A nanobody against an archaeal DUF424 protein

One phenylalanine stands apart at this site on the target, a DUF424 domain-containing protein from unclassified archaea. It projects from a helix, while nearly all the surrounding site is built from strands.

Target sequence: MHGLRRQVPHKNMIFSKTHKSGNELLLSACDSSLIGSKLTNGEGGVIEVSENFYGNTETTPEQLLILIRSATIVNLLGQETIKAAAENKICTPENIITIQGVPHAQIFRIF

Starting nanobody: QVQLQESGGGLVQPGGSLRLSCAASGTNLMFRNMGWYRQAPGKERELVASISIGGFTKYAESVEGRFTISRDNVKNTLYLQMNSLKPEDTAMYYCRDLIRGSWGQGTQVTVSS

Residues are numbered sequentially along each chain, not by an antibody scheme. All structures here are models, and computation, not experiment, decides whether a swap strengthens, weakens or maintains binding.

That helical residue is the target's Phe53, against which the binder rests Met30 of CDR1 and Ile53 of CDR2. Nearby, the binder's Phe31 and Phe56 lie on the target's strands, and its Ile99, in CDR3, meets the target's Phe108. Each mutant is made from the incumbent, the best design so far, and compared with it. The starting nanobody is the first incumbent.

G54N is predicted to diminish binding. The binder's Gly54, in CDR2, only grazes the target's Ile47, Phe53 and Asn75. Asparagine adds a hydrogen bond to the target's Tyr54, and the binder's Arg100 gains a salt bridge to the target's Glu24, but the binder's Ile53 leaves the target's Leu26. Making room for a side chain may cost more than the new bonds repay.

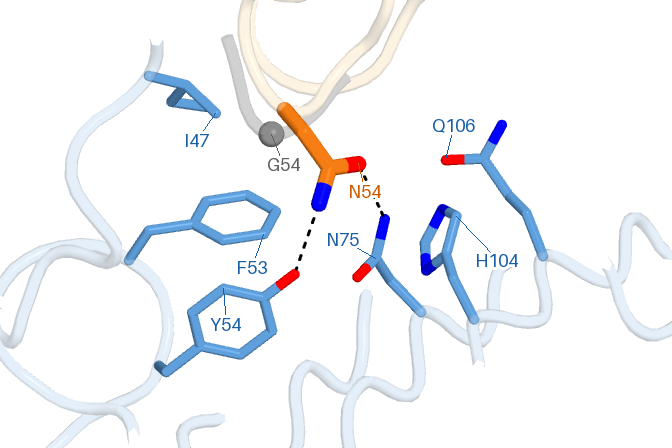
G54N near the target's Ile47, Phe53, Tyr54 and Asn75, with the old side chain gray, the new one orange and target residues blue. Only one of the repeated predictions is pictured each time, with dashes for its possible hydrogen bonds; the text counts only contacts that most of the models share.

G55I+F56S scores far below the incumbent, and no reliable bound model emerges. Originally the binder's Gly55 skims the target's Val46 and Ile47, while Phe56 lies against the target's Asn41, Gly45, Ile47 and Ile99. Serine could not cover that largely nonpolar patch, and a branched isoleucine might strain the loop, but this pair cannot separate the two effects.

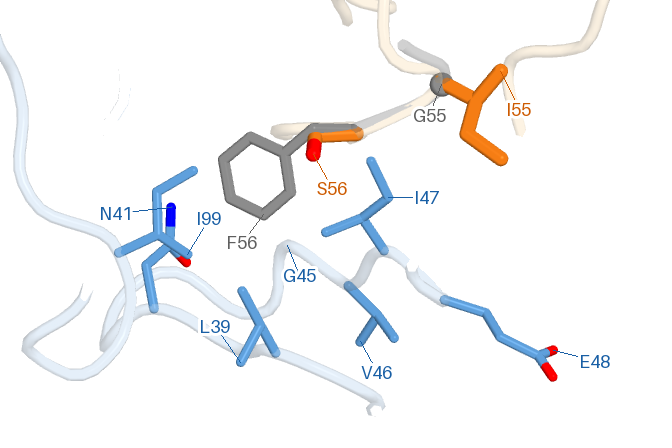
G55I+F56S overlaid on the incumbent's pose, near the target's Val46, Ile47 and Ile99.

F31H is predicted to bind far more weakly. In CDR1, Phe31 nestles among the target's His19, Lys20, Ser21, Glu24, Leu25, Leu26 and Ile73. With histidine, the complex cannot be modelled with confidence. A ring alone is evidently not enough: histidine is smaller and more polar, and probably a poor partner for the leucines and isoleucine.

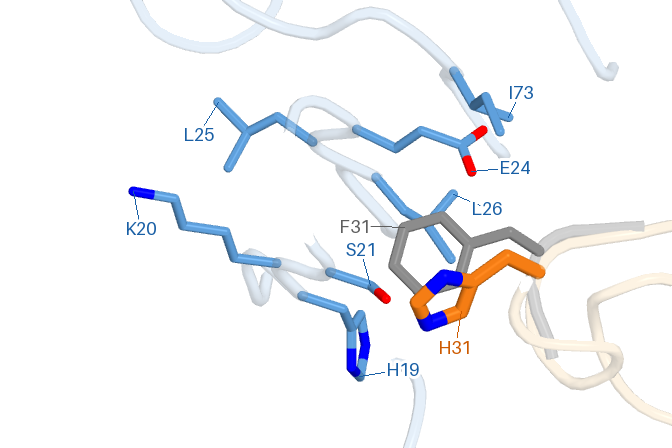
F31H overlaid on the incumbent's pose, among the target's His19, Glu24, Leu26 and Ile73.

G55L scores below the incumbent. Leucine merely brushes the target's Val46 and Ile47, just as glycine does, so the contacts do not explain the drop. Glycine can adopt backbone angles that other residues find costly, and this part of CDR2 may need them.

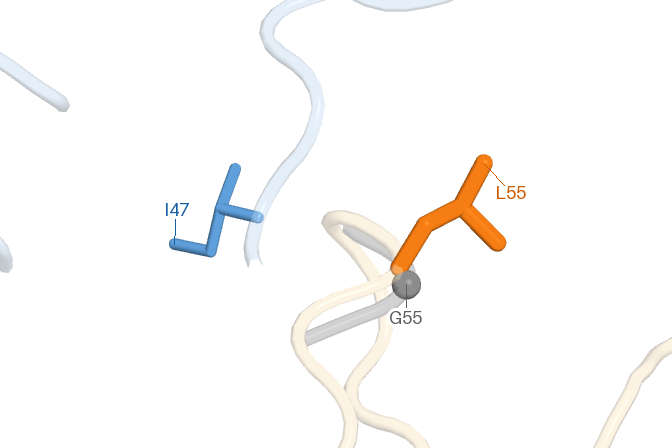
G55L beside the target's Ile47.

F56D is predicted to diminish binding sharply. The ring that covers the target's Ile47 and Ile99 gives way to a short, charged side chain, and the model finds no dependable placement. Burying a carboxylate against hydrocarbon means stripping away its water with nothing to replace it, a likely reason for the loss.

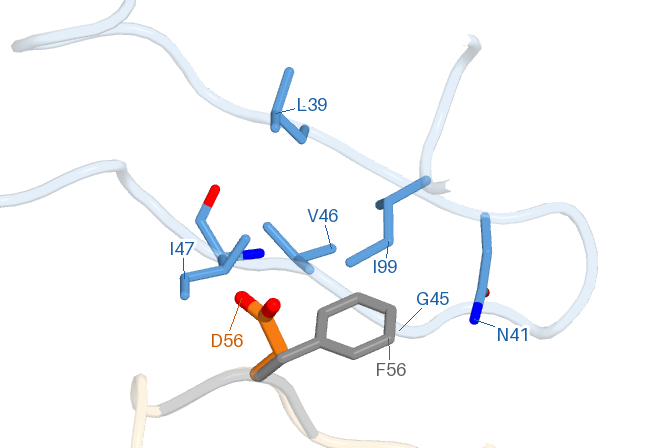
F56D overlaid on the incumbent's pose, near the target's Gly45, Ile47 and Ile99.

M30Y+N33A falls far below the incumbent in score. Within CDR1, Met30 fits against the target's His19 and Phe53, and Asn33 hydrogen-bonds to the target's Gln106. A rigid tyrosine may not fit where flexible methionine does, and alanine has no polar group to offer. With both changed and no trustworthy pose, the blame stays unassigned.

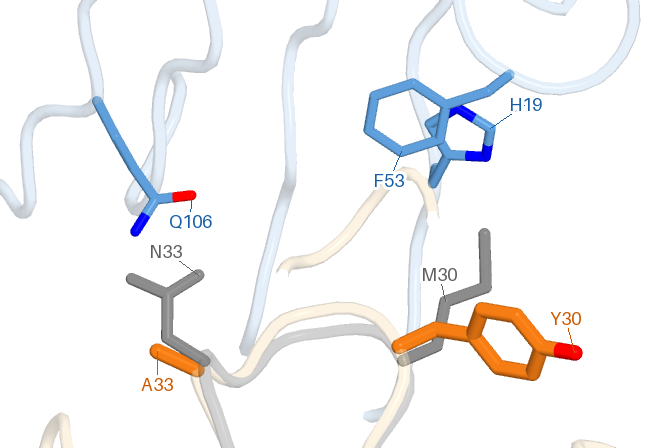
M30Y+N33A overlaid on the incumbent's pose, with the target's His19, Phe53 and Gln106.

F31S is predicted to bind much more weakly, and its position on the target is uncertain. Serine would leave most of the space beside the target's Leu26 and Ile73 empty. Together with the histidine mutant, this suggests that the pocket needs a large hydrophobic occupant.

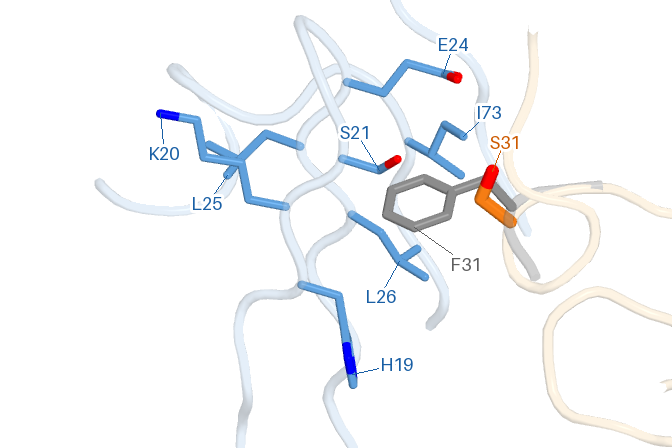
F31S overlaid on the incumbent's pose, among the target's His19, Ser21, Leu26 and Ile73.

N28L+K58H scores far below the incumbent. The binder's Asn28, in CDR1, rests on the target's Ser21, while Lys58, in CDR2, just reaches the target's Asn41 and Glu43. The swaps remove a polar amide and a positive charge from polar surroundings. No convincing complex results, and those modest original contacts do not explain so large a loss.

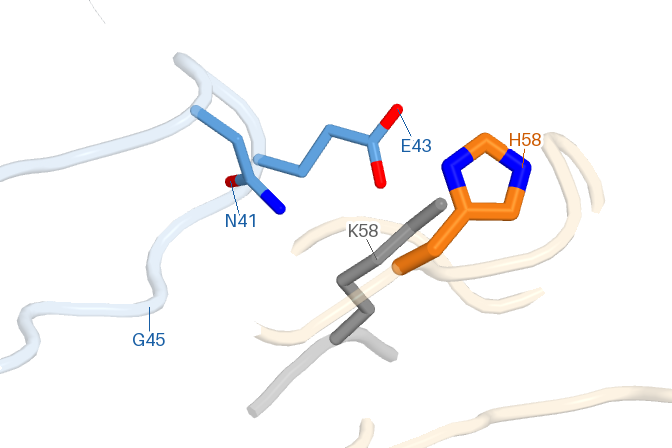
K58H near the target's Asn41, Glu43 and Gly45.

I53L+G54L is predicted to diminish binding greatly, again without a credible pose. The binder's Ile53 sits centrally, touching the target's Leu26, Phe53, Gln106 and Phe108. Leucine is equally hydrophobic but branches differently, and the second leucine adds bulk where glycine has none. Either could spoil the fit.

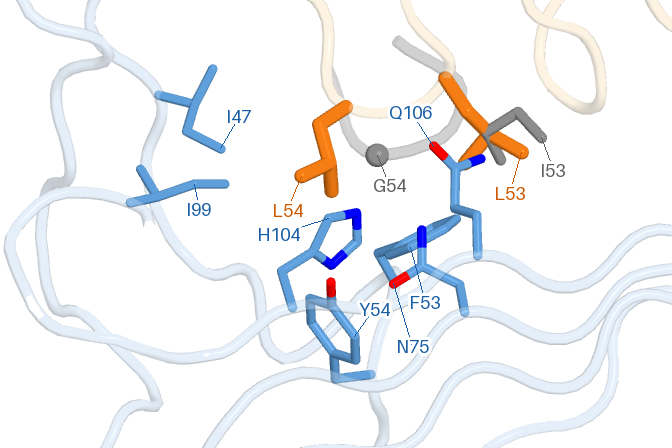
I53L+G54L near the target's Ile47, Phe53, Asn75 and Gln106.

Y59T scores about level with the incumbent and is not kept. The binder's Tyr59, at the end of CDR2, has only a glancing contact with Glu43 in a target loop. Threonine makes a backbone hydrogen bond to that residue, with no net predicted benefit. The aromatic ring seems dispensable here.

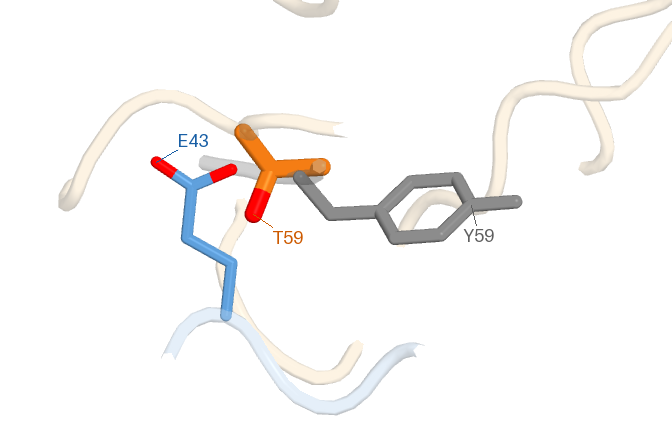
Y59T beside the target's Glu43.

F56M is predicted to bind more weakly. Methionine keeps contact with the target's Ile47 and Ile99 but gives up Asn41 and Gly45, and the binder's Ile53 newly reaches the target's Ile73. The penalty is milder than for aspartate, which suggests that hydrophobicity does part of the job and a broad, flat ring does the rest.

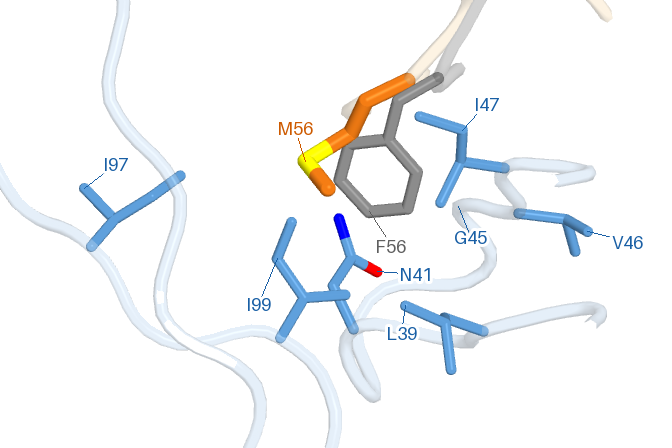
F56M near the target's Asn41, Gly45, Ile47 and Ile99.

T57I leaves predicted binding essentially unchanged, so the incumbent stays. The binder's Thr57, in CDR2, lightly touches the target's Gly45 and Val46. The isoleucine mutant gains a backbone hydrogen bond to the target's Asn41, while the binder's Ile53 loses contact with the target's Gln106. Gain and loss may simply cancel.

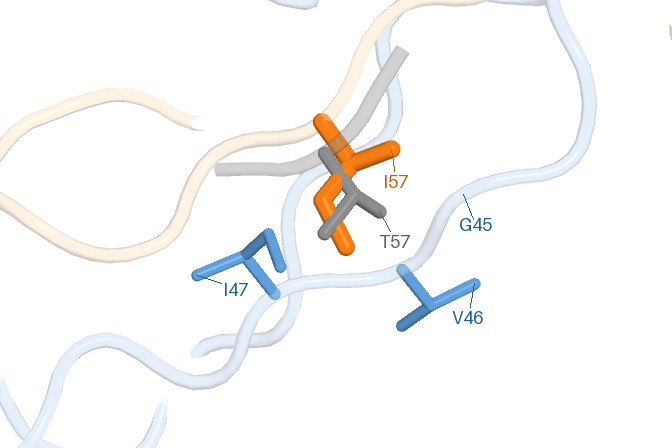
T57I beside the target's Gly45, Val46 and Ile47.

N33D is predicted to boost binding and becomes the incumbent. Aspartate is nearly the same shape as asparagine and keeps the hydrogen bond to the target's Gln106, perhaps accepting it more strongly because of its charge. Elsewhere, the binder's Ile53 reaches the target's Ile73, its Thr57 pairs backbone to backbone with the target's Val46, and its Arg100 forms a salt bridge with the target's Glu24. The benefit may therefore come partly from better seating overall.

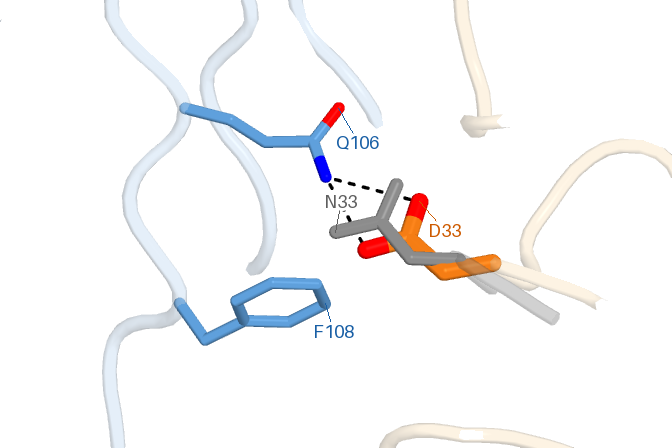
N33D with the target's Gln106 and Phe108.

F31N+D33S scores far below this new incumbent and yields no reliable complex. It puts a small amide in the pocket by the target's Leu26 and Ile73, and shortens the side chain that reaches the target's Gln106. Earlier swaps of Phe31 suggest that losing the ring could suffice, so we learn little about serine at 33.

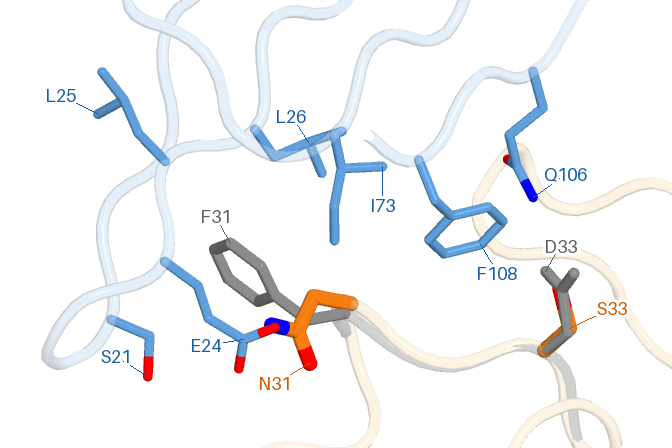
F31N+D33S overlaid on the incumbent's pose, near the target's Leu26, Ile73 and Gln106.

I99N scores above the incumbent and is carried forward with N33D. Both isoleucine and asparagine at this CDR3 position lie against the target's Phe108, so the contacts do not account for the gain. If the position is partly exposed, an amide might suit the water while still touching the ring.

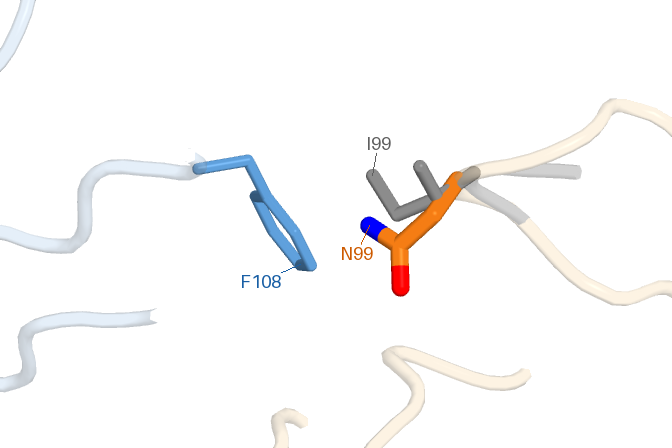
I99N against the target's Phe108.

G54E+G55Y is predicted to bind far more weakly. The new glutamate presses against the target's Ile47 and Phe53 and hydrogen-bonds to its Asn75 and His104, while the tyrosine only skims its Val46 and Ile47. Meanwhile the binder's Ile53 loses the target's Leu26 and Ile73, and the binder's Asn28 loses the target's Ser21. Replacing both glycines appears to unseat the binder, though neither swap is isolated here.

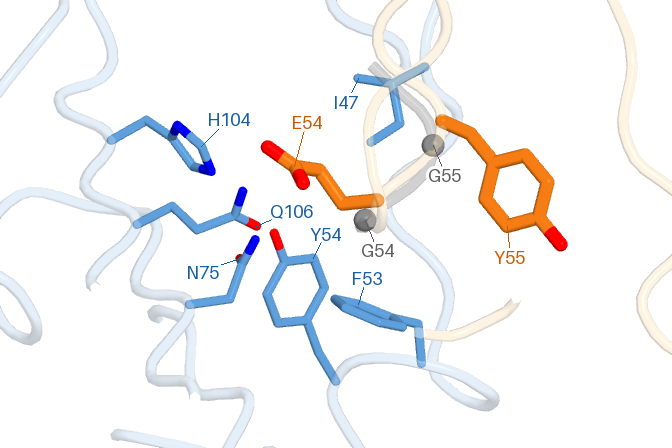
G54E+G55Y near the target's Ile47, Phe53, Asn75 and His104.

S52R+Y59H is predicted to bind more tightly, and both swaps join the incumbent. The binder's Ser52, in CDR2, has no consistent contact, whereas the long arginine lies along the target's His104 and Gln106 and hydrogen-bonds to His104. At 59, a faint touch on the target's Glu43 and Gly44 becomes a hydrogen bond between the backbones of His59 and Gly44. The binder's Ile53 also gains a backbone hydrogen bond to the target's Asn75, and its Lys58 a salt bridge to the target's Glu43. The credit belongs to the pair, since neither swap is tested alone.

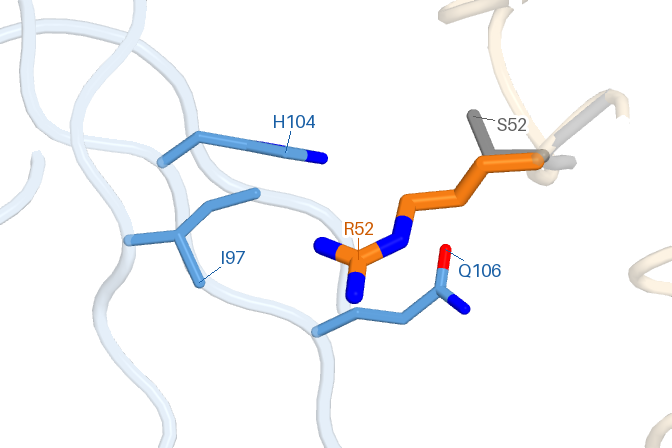
S52R with the target's Ile97, His104 and Gln106.

G54N, now made in this background, scores below the incumbent. Where glycine scarcely meets the target's Ile47 and Phe53, asparagine contacts them closely, along with the target's Asn75 and Tyr54, hydrogen-bonding to the latter. Yet the binder's Asn28, Met30 and Arg52 lose their packing against the target's Ser21, Phe53 and Gln106, respectively. As before, local gains seem to be paid for elsewhere.

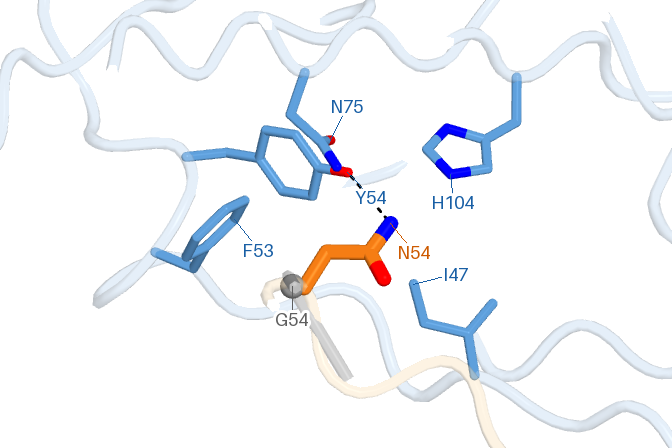
G54N near the target's Ile47, Phe53, Tyr54 and Asn75.

D33Q is predicted to diminish binding severely. Longer and uncharged, glutamine gives up the hydrogen bond to the target's Gln106 and leans on its Phe108. The binder's Arg52 switches its hydrogen bond from the target's His104 to Gln106. The binder's Ile53 moves its backbone bond from the target's Asn75 to Gln106 while losing its packing there. A new bond from the binder's Glu64 to the backbone of the target's Gly44 does not compensate. Since asparagine is workable at 33, the extra length is a likely culprit.

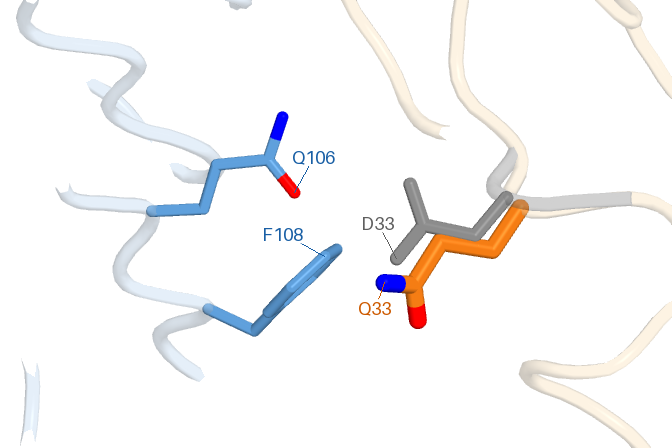
D33Q with the target's Gln106 and Phe108.

The best design overall is thus N33D+S52R+Y59H+I99N. It scores far above the starting nanobody, and its interface is modelled with confidence.

Final sequence: QVQLQESGGGLVQPGGSLRLSCAASGTNLMFRDMGWYRQAPGKERELVASIRIGGFTKHAESVEGRFTISRDNVKNTLYLQMNSLKPEDTAMYYCRDLNRGSWGQGTQVTVSS

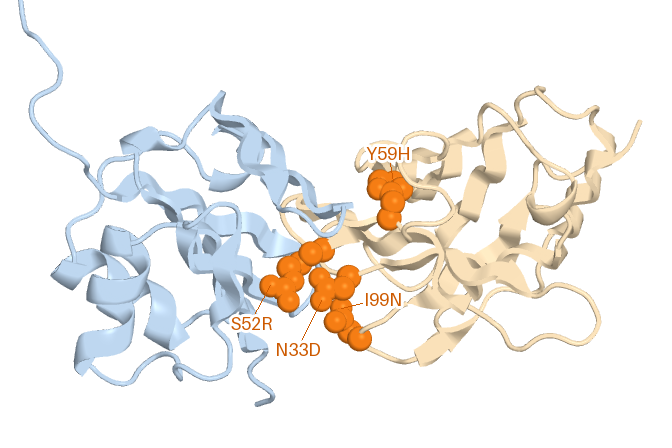
The final complex, with the target pale blue, the binder pale orange and side chains that differ from the start as orange spheres.

For this target, the predictions favor phenylalanine at binder positions 31 and 56, the first in the pocket by the target's His19, Leu26 and Ile73, the second over its Ile47 and Ile99. Polar replacements fare very badly, and even methionine at 56 falls short. The binder's Met30 and Ile53 supply hydrophobic contact around the target's Phe53, although neither is tested alone.

Around this core, the models favor polar groups of suitable reach: a short aspartate at 33 for the target's Gln106, asparagine at 99 beside its Phe108, and arginine at 52 for its His104, introduced together with histidine at 59. The binder's Thr57 and His59 bond to the target's Val46 and Gly44 through the backbone, which may explain why those positions tolerate other side chains, while Lys58 between them pairs with the target's Glu43.

The predictions argue against lengthening the side chain at 33 and against replacing the glycines at 54 and 55. They also caution against valuing a new hydrogen bond that comes at the expense of packing elsewhere.